A lysine on a helix of CbpM, a chaperone-modulator protein from Providencia, marks the site addressed here. The starting antibody Fv gathers its light-chain loops around it. Every structure and effect below is computed, and none has been confirmed by experiment.

Target: MEQFAPLTIVDFCVHTGLIEDELYEIVGLGIVQPIEMNNQWLFDEQSIIIVKRAVRLYHELEIDWPGIAMAINLLDQNEILRRENEILRLQLGRFID

Starting design: VH: QVQLQQSGAELVKPGASVKISCKASGVDFTSHFLNWVKQRPGKGLEWIGQITPGSGHTNYNGKFKGKATLTADKSSSTAYMQLSSLSSEDSAVYFCARRLPSGSGGLKDYWGQGTSVTVSS VL: DIQMTQTTSSLSASLGDRVTISCRASQDIDDFLNWYQQKPDGTVKLLIYYADRLQSGVPSRFSGSGSGTDYSLTISNLEQEDIATYFCQQDFLLSLTFGGGTKLEIK

This is the structural model for those sequences.
């Protein structure tokens, strides 16, 4: 009844185009979180999407994986701040136009 | 060097079954997916499914569930696809192909030479 | 499922020409797009992976481009050995999908 079974490291590497050393590195950097089950890492469909988007950034920025992890964190923080700023501007917009 | 050697052409009658083999050499048989692809004459390529030879785990295109059965024999480094209840729509060339990740979103893959299956009335 | 469309099914060109083959995905596939060559004898070979990365041993006259949903394969300085059918193929998620193919002939 499952639409998607979690992937082992080997299968995940094939679908994402990573070699295992890269996968260990990006998990250690917190870019993706595996599911731990029976002393084994498993990866769900959301993990595929997260990692494939990280691979795209890797190619666009042409920096190493630690730099990509920092870039992802900064982009997430920037998005949070943008949302807060937009909410505040809407709350104040009728007074400061 | 990585090679995938497929079994020879098959001529079979409707309603029968056929089993095609794909023998891998030059690479660890157990560690990566092996895919099967169908190509009818004058048509494009169609993914049938994949098998992880080490575990025997399979993933099928829903269109081929019940038609194709994928297995692997680790001792001979050979993967198999069985096609059941053959009809004229099953006449095609069938490829096995193996993918290896090459890092940073890349891949390498290797294709067998293809196995022709002809279903004749 | 992600559908791959190659609207041009066949294409004729002269030796030395530059040829472009198009492929469209039904959704954004984040450059996880491959190009395959199938020779008339049936041999299948990977040319381009990750939208624009040239596979080892493939001549540099082959190049890939595009992003999102729209991708192209370009062959510059067309040679006789380039007579083949060219397929795009996505591998963004767990299923694999091929385009219908574009048959290239030399006139």
């Amino acid at each position: 009844m499952e639409q998607f079974a979690p992937l082992t490291i080997v299968d995940f590497c094939v679908h994402t185009g990573l070699i295992e050393d890269e996968l260990y590195e990006i998990v250690g950097l917190g870019i993706v979180q595996p599911i731990e089950m029976n002393n084994q890492w498993l990866f769900d469909e959301q993990s595929i999407i997260i990692v494939k988007r990280a691979v795209r950034l890797y190619h666009e920025l042409e920096i190493d994986w630690p730099g990509i992890a920092m870039a992802i964190n900064l982009l997430d923080q920037n998005e949070i701040l943008r949302r807060e700023n937009e909410i505040l501007r809407l709350q104040l917009g009728r007074f400061i136009d | 060097q990585v090679q995938l050697q497929q079994s020879g052409a098959e001529l079979v009658k409707p309603g029968a079954s056929v089993k095609i083999s794909c023998k891998a050499s030059g690479v660890d048989f157990t560690s990566h997916f092996l895919n099967w692809v169908k190509q009818r004459p004058g048509k494009g390529l169609e993914w049938i499914g994949q098998i992880t030879p080490g575990s025997g785990h399979t993933n099928y295109n829903g269109k081929f569930k019940g038609k194709a059965t994928l297995t692997a024999d680790k001792s001979s480094s050979t993967a198999y696809m069985q096609l059941s209840s053959l009809s004229s729509e099953d006449s095609a060339v069938y490829f096995c192909a193996r993918r290896l990740p090459s890092g940073s979103g890349g891949l390498k893959d290797y294709w067998g030479q293809g196995t022709s299956v002809t279903v004749s009335s | 499922d992600i559908q791959m469309t190659q609207t041009t099914s066949s294409l004729s060109a002269s030796l030395g020409d530059r040829v472009t083959i198009s492929c469209r995905a039904s959704q954004d596939i984040d450059d996880f797009l491959n190009w395959y060559q199938q020779k008339p004898d049936g041999t299948v070979k990977l040319l381009i992976y990750y939208a624009d990365r040239l596979q080892s041993g493939v001549p540099s006259r082959f190049s890939g481009s595009g992003s999102g949903t729209d991708y192209s394969l370009t062959i510059s300085n067309l040679e006789q050995e380039d007579i083949a059918t060219y397929f795009c193929q996505q591998d963004f998620l767990l299923s694999l999908t091929f385009g219908g193919g574009t048959k290239l002939e030399i006139k």

The prefixes H: and L: mark the binder's heavy and light chains; unprefixed residues are the target's. Numbering is sequential along each chain.

Problem: What is the predicted effect of L:F92→L + L:L93→F on binding?

Solution: Neutral. In CDR-L3, L:F92 rests against K52 and hydrogen-bonds to it through the backbone, while L:L93 packs against I49. Their replacements only graze the target, so the contacts leave the tie unexplained. The starting design stays.

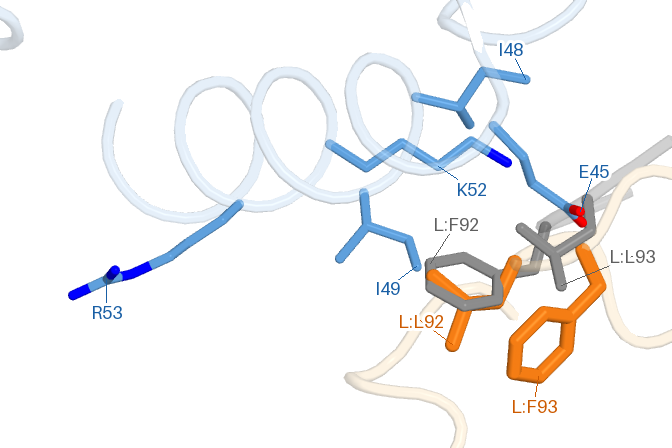
L:F92→L + L:L93→F near E45, I49 and K52, with old side chains gray, new ones orange and target residues blue. The close-ups each come from a single predicted structure, whose polar contacts are dashed; some don't hold up in repeat predictions, and the text doesn't count them.

Problem: Predict the consequence of H:G103→R + L:F92→Y for target engagement.

Solution: Probably no change. The pose shifts, and in CDR-H3 the arginine trades a backbone hydrogen bond with G17 for one to H59 and a salt bridge with E22. The tyrosine leaves K52 for I49 and R53. Gains and losses may cancel; neither edit is kept.

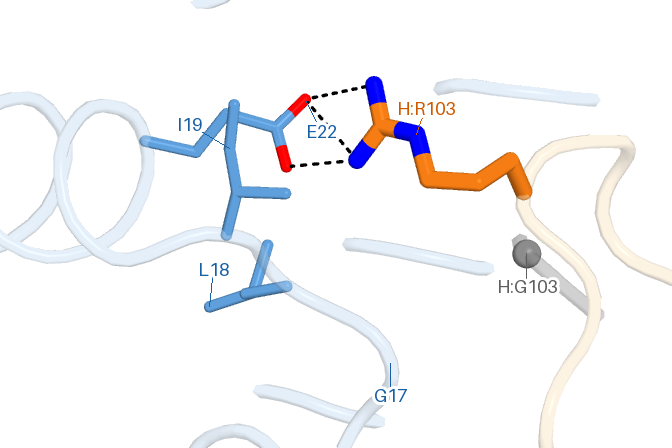
H:G103→R near G17 and E22, with the old binder laid onto the new pose.

Problem: True or false: H:P101→W + L:D30→F is expected to outperform the best design so far.

Solution: False, it is expected to underperform. H:P101 in CDR-H3 nestles against C13, V14 and G17, and L:D30 in CDR-L1 forms salt bridges with R53 and R56. The variant cannot be placed reliably, so crowding and lost charge pairing are only possible causes.

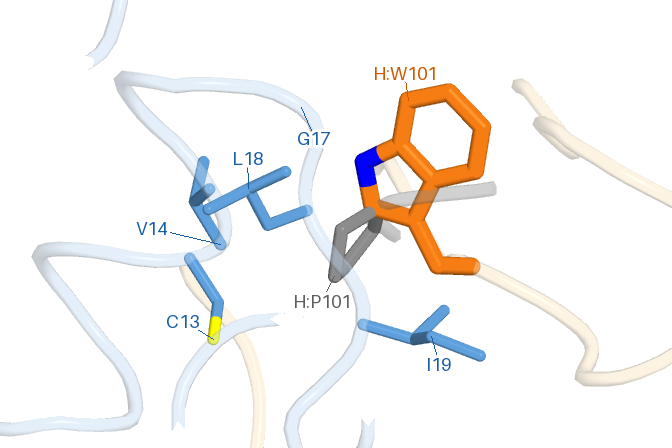
H:P101→W near C13, V14 and G17, laid onto the earlier pose.

Problem: If H:P101→F + L:S95→P were made, would the binder lose grip?

Solution: Yes, its predicted grip loosens greatly. An aromatic ring again replaces the compact proline beside V14. L:S95 has no steady target contact, but proline could constrain CDR-L3. With no dependable pose, either edit could be responsible.

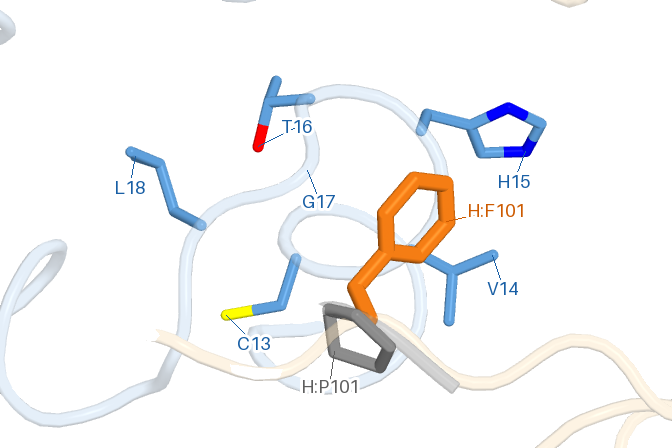
H:P101→F near V14, H15 and G17, overlaid on the earlier pose.

Problem: Describe how H:H32→V + L:D28→Y + L:L94→A binds compared with the best design so far.

Solution: It is predicted to bind far more weakly. H:H32 and L:D28 only brush the target, whereas L:L94 in CDR-L3 sits against F4, H15 and I48. Alanine may be too short to cover that largely nonpolar patch, though the pose is uncertain and no edit is isolated.

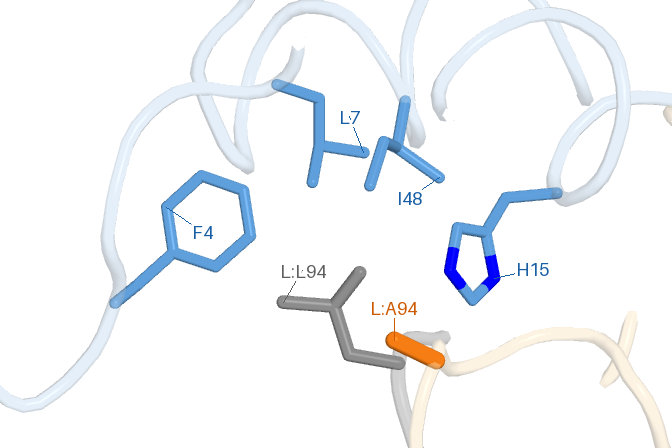
L:L94→A near F4, L7, H15 and I48, laid onto the earlier pose.

Problem: Is H:S102→F + L:R53→L likely to strengthen binding?

Solution: No, it probably weakens it. H:S102 in CDR-H3 skims G17 and I19, where phenylalanine may not fit. L:R53 in CDR-L2 hydrogen-bonds to H59, which a leucine side chain cannot do. No trustworthy pose is available to check either idea.

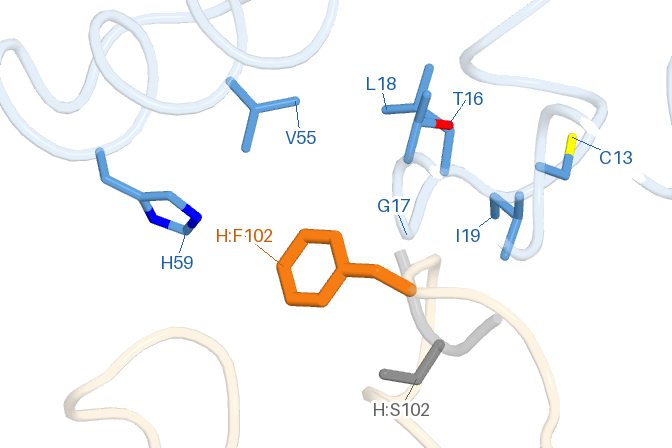
H:S102→F near G17, I19 and H59, overlaid on the earlier pose.

Problem: What is the predicted effect of H:P101→F + L:I29→F on binding?

Solution: Negative. L:I29 in CDR-L1 makes no lasting target contact, and the variant's placement is unclear. Every round with an aromatic replacing H:P101 fares worse, suggesting that a bulky ring fits poorly beside V14 and G17, although other edits always accompany it.

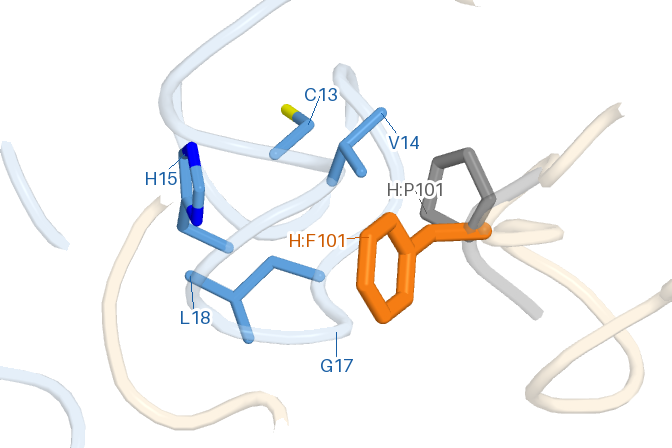
H:P101→F near C13, V14 and G17, laid onto the earlier pose.

Problem: Predict the consequence of L:L93→G + L:S95→Y for target engagement.

Solution: Probably stronger engagement. L:G93 gives up leucine's packing on I49 and hydrogen-bonds to K52 through its backbone. L:Y95 lies against E2 and F4, where serine had no steady hold. Glycine's flexibility may let CDR-L3 settle while the ring covers new surface. The pose shifts: CDR-H2 gains hydrogen bonds to D11 and H15, and H:P101 leaves C13 and V14. Both edits are carried forward.

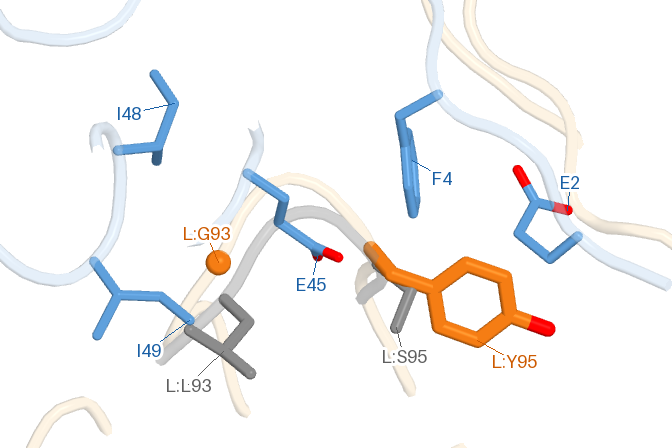
L:L93→G + L:S95→Y near E2, F4 and I49, with the old binder laid onto the new pose.

Problem: True or false: H:H57→Y + L:L94→F + L:Y95→P is expected to outperform the best design so far.

Solution: False, it is expected to fall far short. In a shifted pose, H:Y57 in CDR-H2 hydrogen-bonds to the backbone of A5 and P6 but leaves D11. L:F94 loses I48, and L:P95 gives up E2 and F4. The lost CDR-L3 packing plausibly outweighs the new bonds.

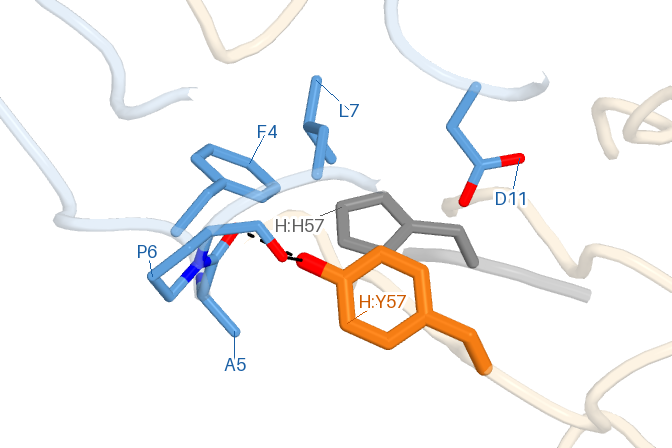
H:H57→Y near A5, P6, L7 and D11.

Problem: If H:P101→R + L:F32→Q were made, would the binder lose grip?

Solution: No, its predicted grip tightens greatly. Where proline now only grazes G17, H:R101 hydrogen-bonds to the H15 backbone and packs against T16, despite the nearby positive charge of K52. In CDR-L1, L:Q32 loses the ring's contact with R53 but stays against K52 and bonds to its backbone. Flexible hydrogen-bond donors seem to suit these backbone sites. Both edits are kept and share the credit.

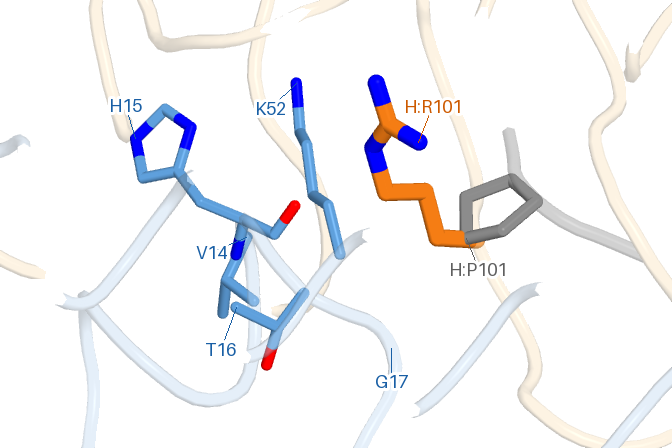
H:P101→R near H15, T16 and K52.

Problem: Describe how L:Q32→T + L:Y49→F binds compared with the best design so far.

Solution: It is modelled to bind more weakly. Threonine loses the hold on K52, probably because it is shorter. Framework residue L:Y49 hydrogen-bonds to H59 and rests against it; phenylalanine, lacking the hydroxyl, keeps neither contact.

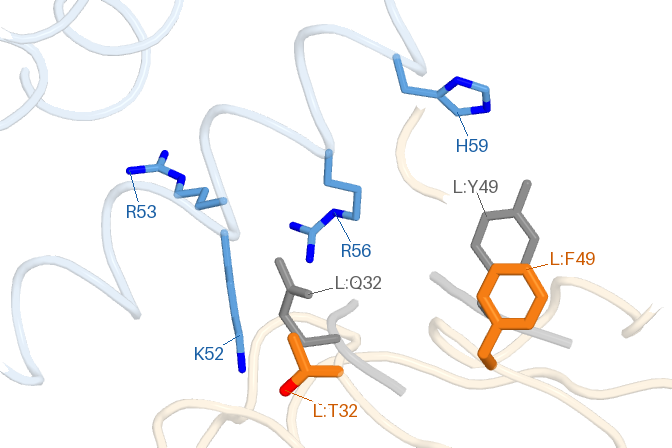
L:Q32→T + L:Y49→F near K52, R56 and H59.

Problem: Is L:D31→G + L:D91→G + L:L94→E likely to strengthen binding?

Solution: No, it probably weakens it severely. The glycines remove the acids that form salt bridges with R56 and K52, respectively. Glutamate would put a charge beside nonpolar F4 and I48 and acidic E45. Each could hurt, but the new pose is too uncertain to say.

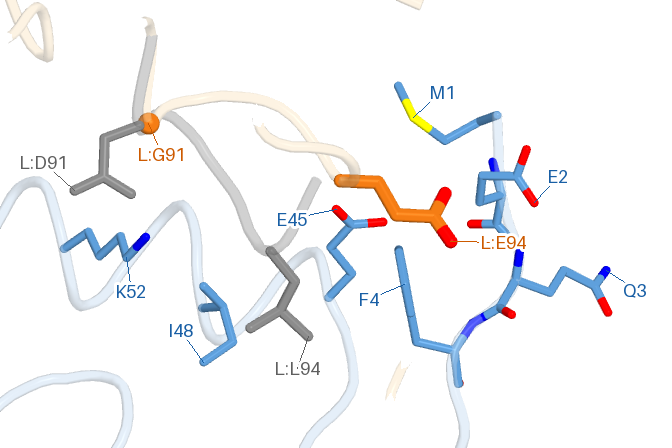
L:L94→E + L:D91→G near F4, E45, I48 and K52, overlaid on the earlier pose.

Problem: What is the predicted effect of H:S31→E + H:G103→S + L:F92→L on binding?

Solution: Positive. Glycine only skirts G17 and Y58, whereas H:S103 bonds backbone to backbone with G17, hydrogen-bonds to E22 and packs against Y58. H:E31 in CDR-H1 still just brushes V14, and L:L92 retains I49. Serine, whose hydroxyl suits a carboxylate, is a plausible contributor but is not tested alone. All three edits are carried forward.

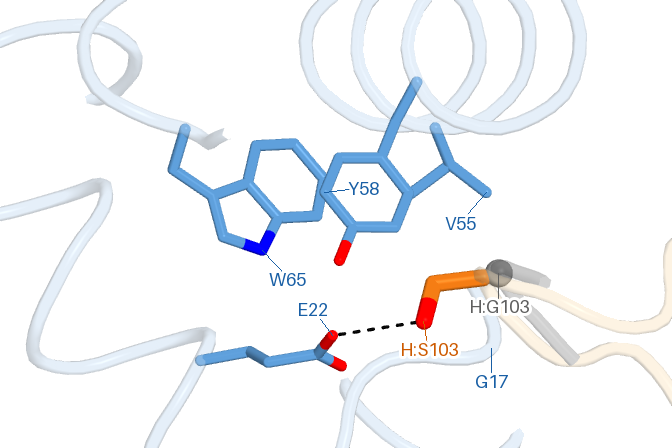
H:G103→S near G17, E22 and Y58.

Problem: Predict the consequence of H:E31→R + H:R101→D + L:G93→K for target engagement.

Solution: Probably much weaker engagement. H:D101 makes a backbone hydrogen bond with G17 but loses H15, T16 and K52. An acid might look attractive near that lysine, yet reach and hydrogen-bond donation may matter more. L:K93 also trades the backbone bond to K52 for packing on E45, while H:R31 stays peripheral.

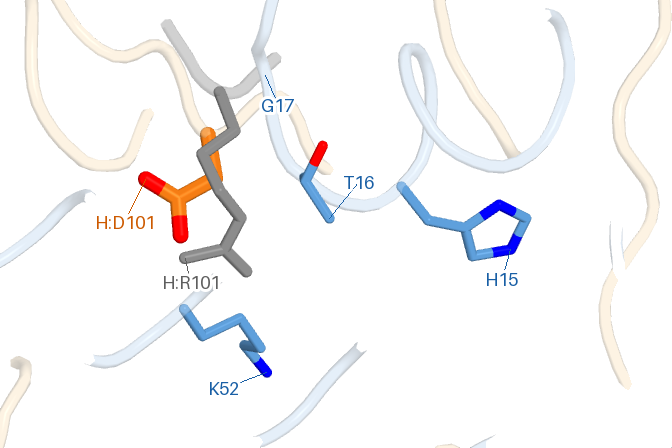
H:R101→D near H15, T16, G17 and K52.

Problem: True or false: H:F33→S + L:Y50→H + L:L94→I is expected to outperform the best design so far.

Solution: False, it is expected to do far worse. In CDR-H1, serine exchanges ring packing on V14 and H15 for a backbone bond to D11. In CDR-L2, histidine loses R56 and H59. L:I94 keeps F4, L7 and I48 but leaves H15, and H:R101 loses its bond there too. Thinner coverage of both target histidines may explain the drop.

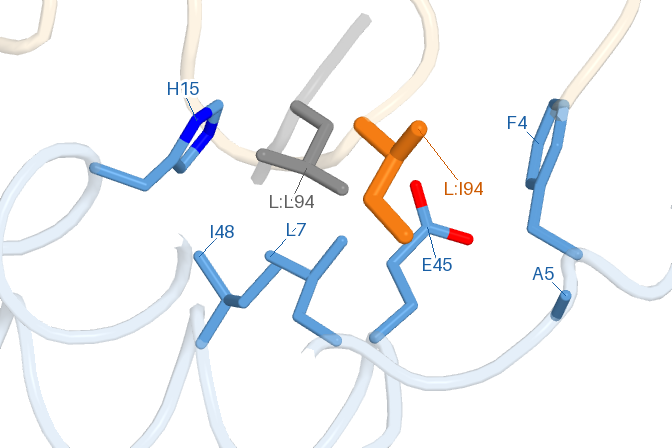
L:L94→I near F4, L7, H15 and I48.

The best design overall carries H:S31→E + H:P101→R + H:G103→S + L:F32→Q + L:F92→L + L:L93→G + L:S95→Y. It is predicted to bind far better than the start, with a confidently modelled interface.

Final design: VH: QVQLQQSGAELVKPGASVKISCKASGVDFTEHFLNWVKQRPGKGLEWIGQITPGSGHTNYNGKFKGKATLTADKSSSTAYMQLSSLSSEDSAVYFCARRLRSSSGGLKDYWGQGTSVTVSS VL: DIQMTQTTSSLSASLGDRVTISCRASQDIDDQLNWYQQKPDGTVKLLIYYADRLQSGVPSRFSGSGSGTDYSLTISNLEQEDIATYFCQQDLGLYLTFGGGTKLEIK

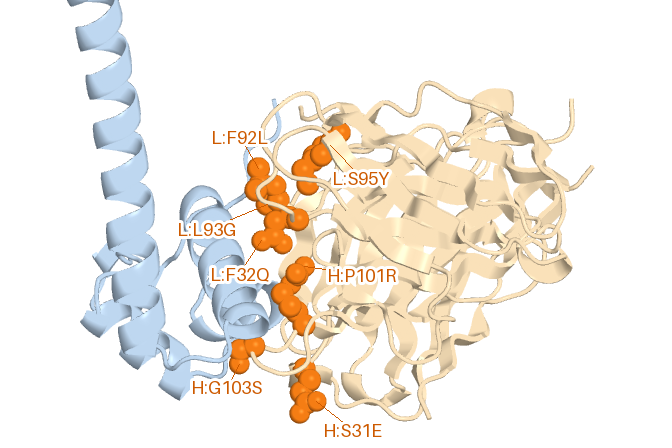
The final complex, with the target pale blue, the binder pale orange and changed side chains as orange spheres.

The predictions favor a binder that surrounds K52 with polar partners: glutamine at L:32, an acid at L:91 and a glycine backbone at L:93. Acids at L:30 and L:31 meet R56, and tyrosines at L:49 and L:50 meet H59. Around F4, they favor leucine at L:94 and tyrosine at L:95. From V14 to E22, they favor an aromatic at H:33, a long hydrogen-bond donor at H:101 and a small hydroxyl at H:103. L:92 appears more tolerant.

Because edits always come in groups, these preferences are inferences. The predictions argue against aromatics or aspartate at H:101, proline at L:95, stripping the light chain's acids, and replacing L:L94, even with isoleucine.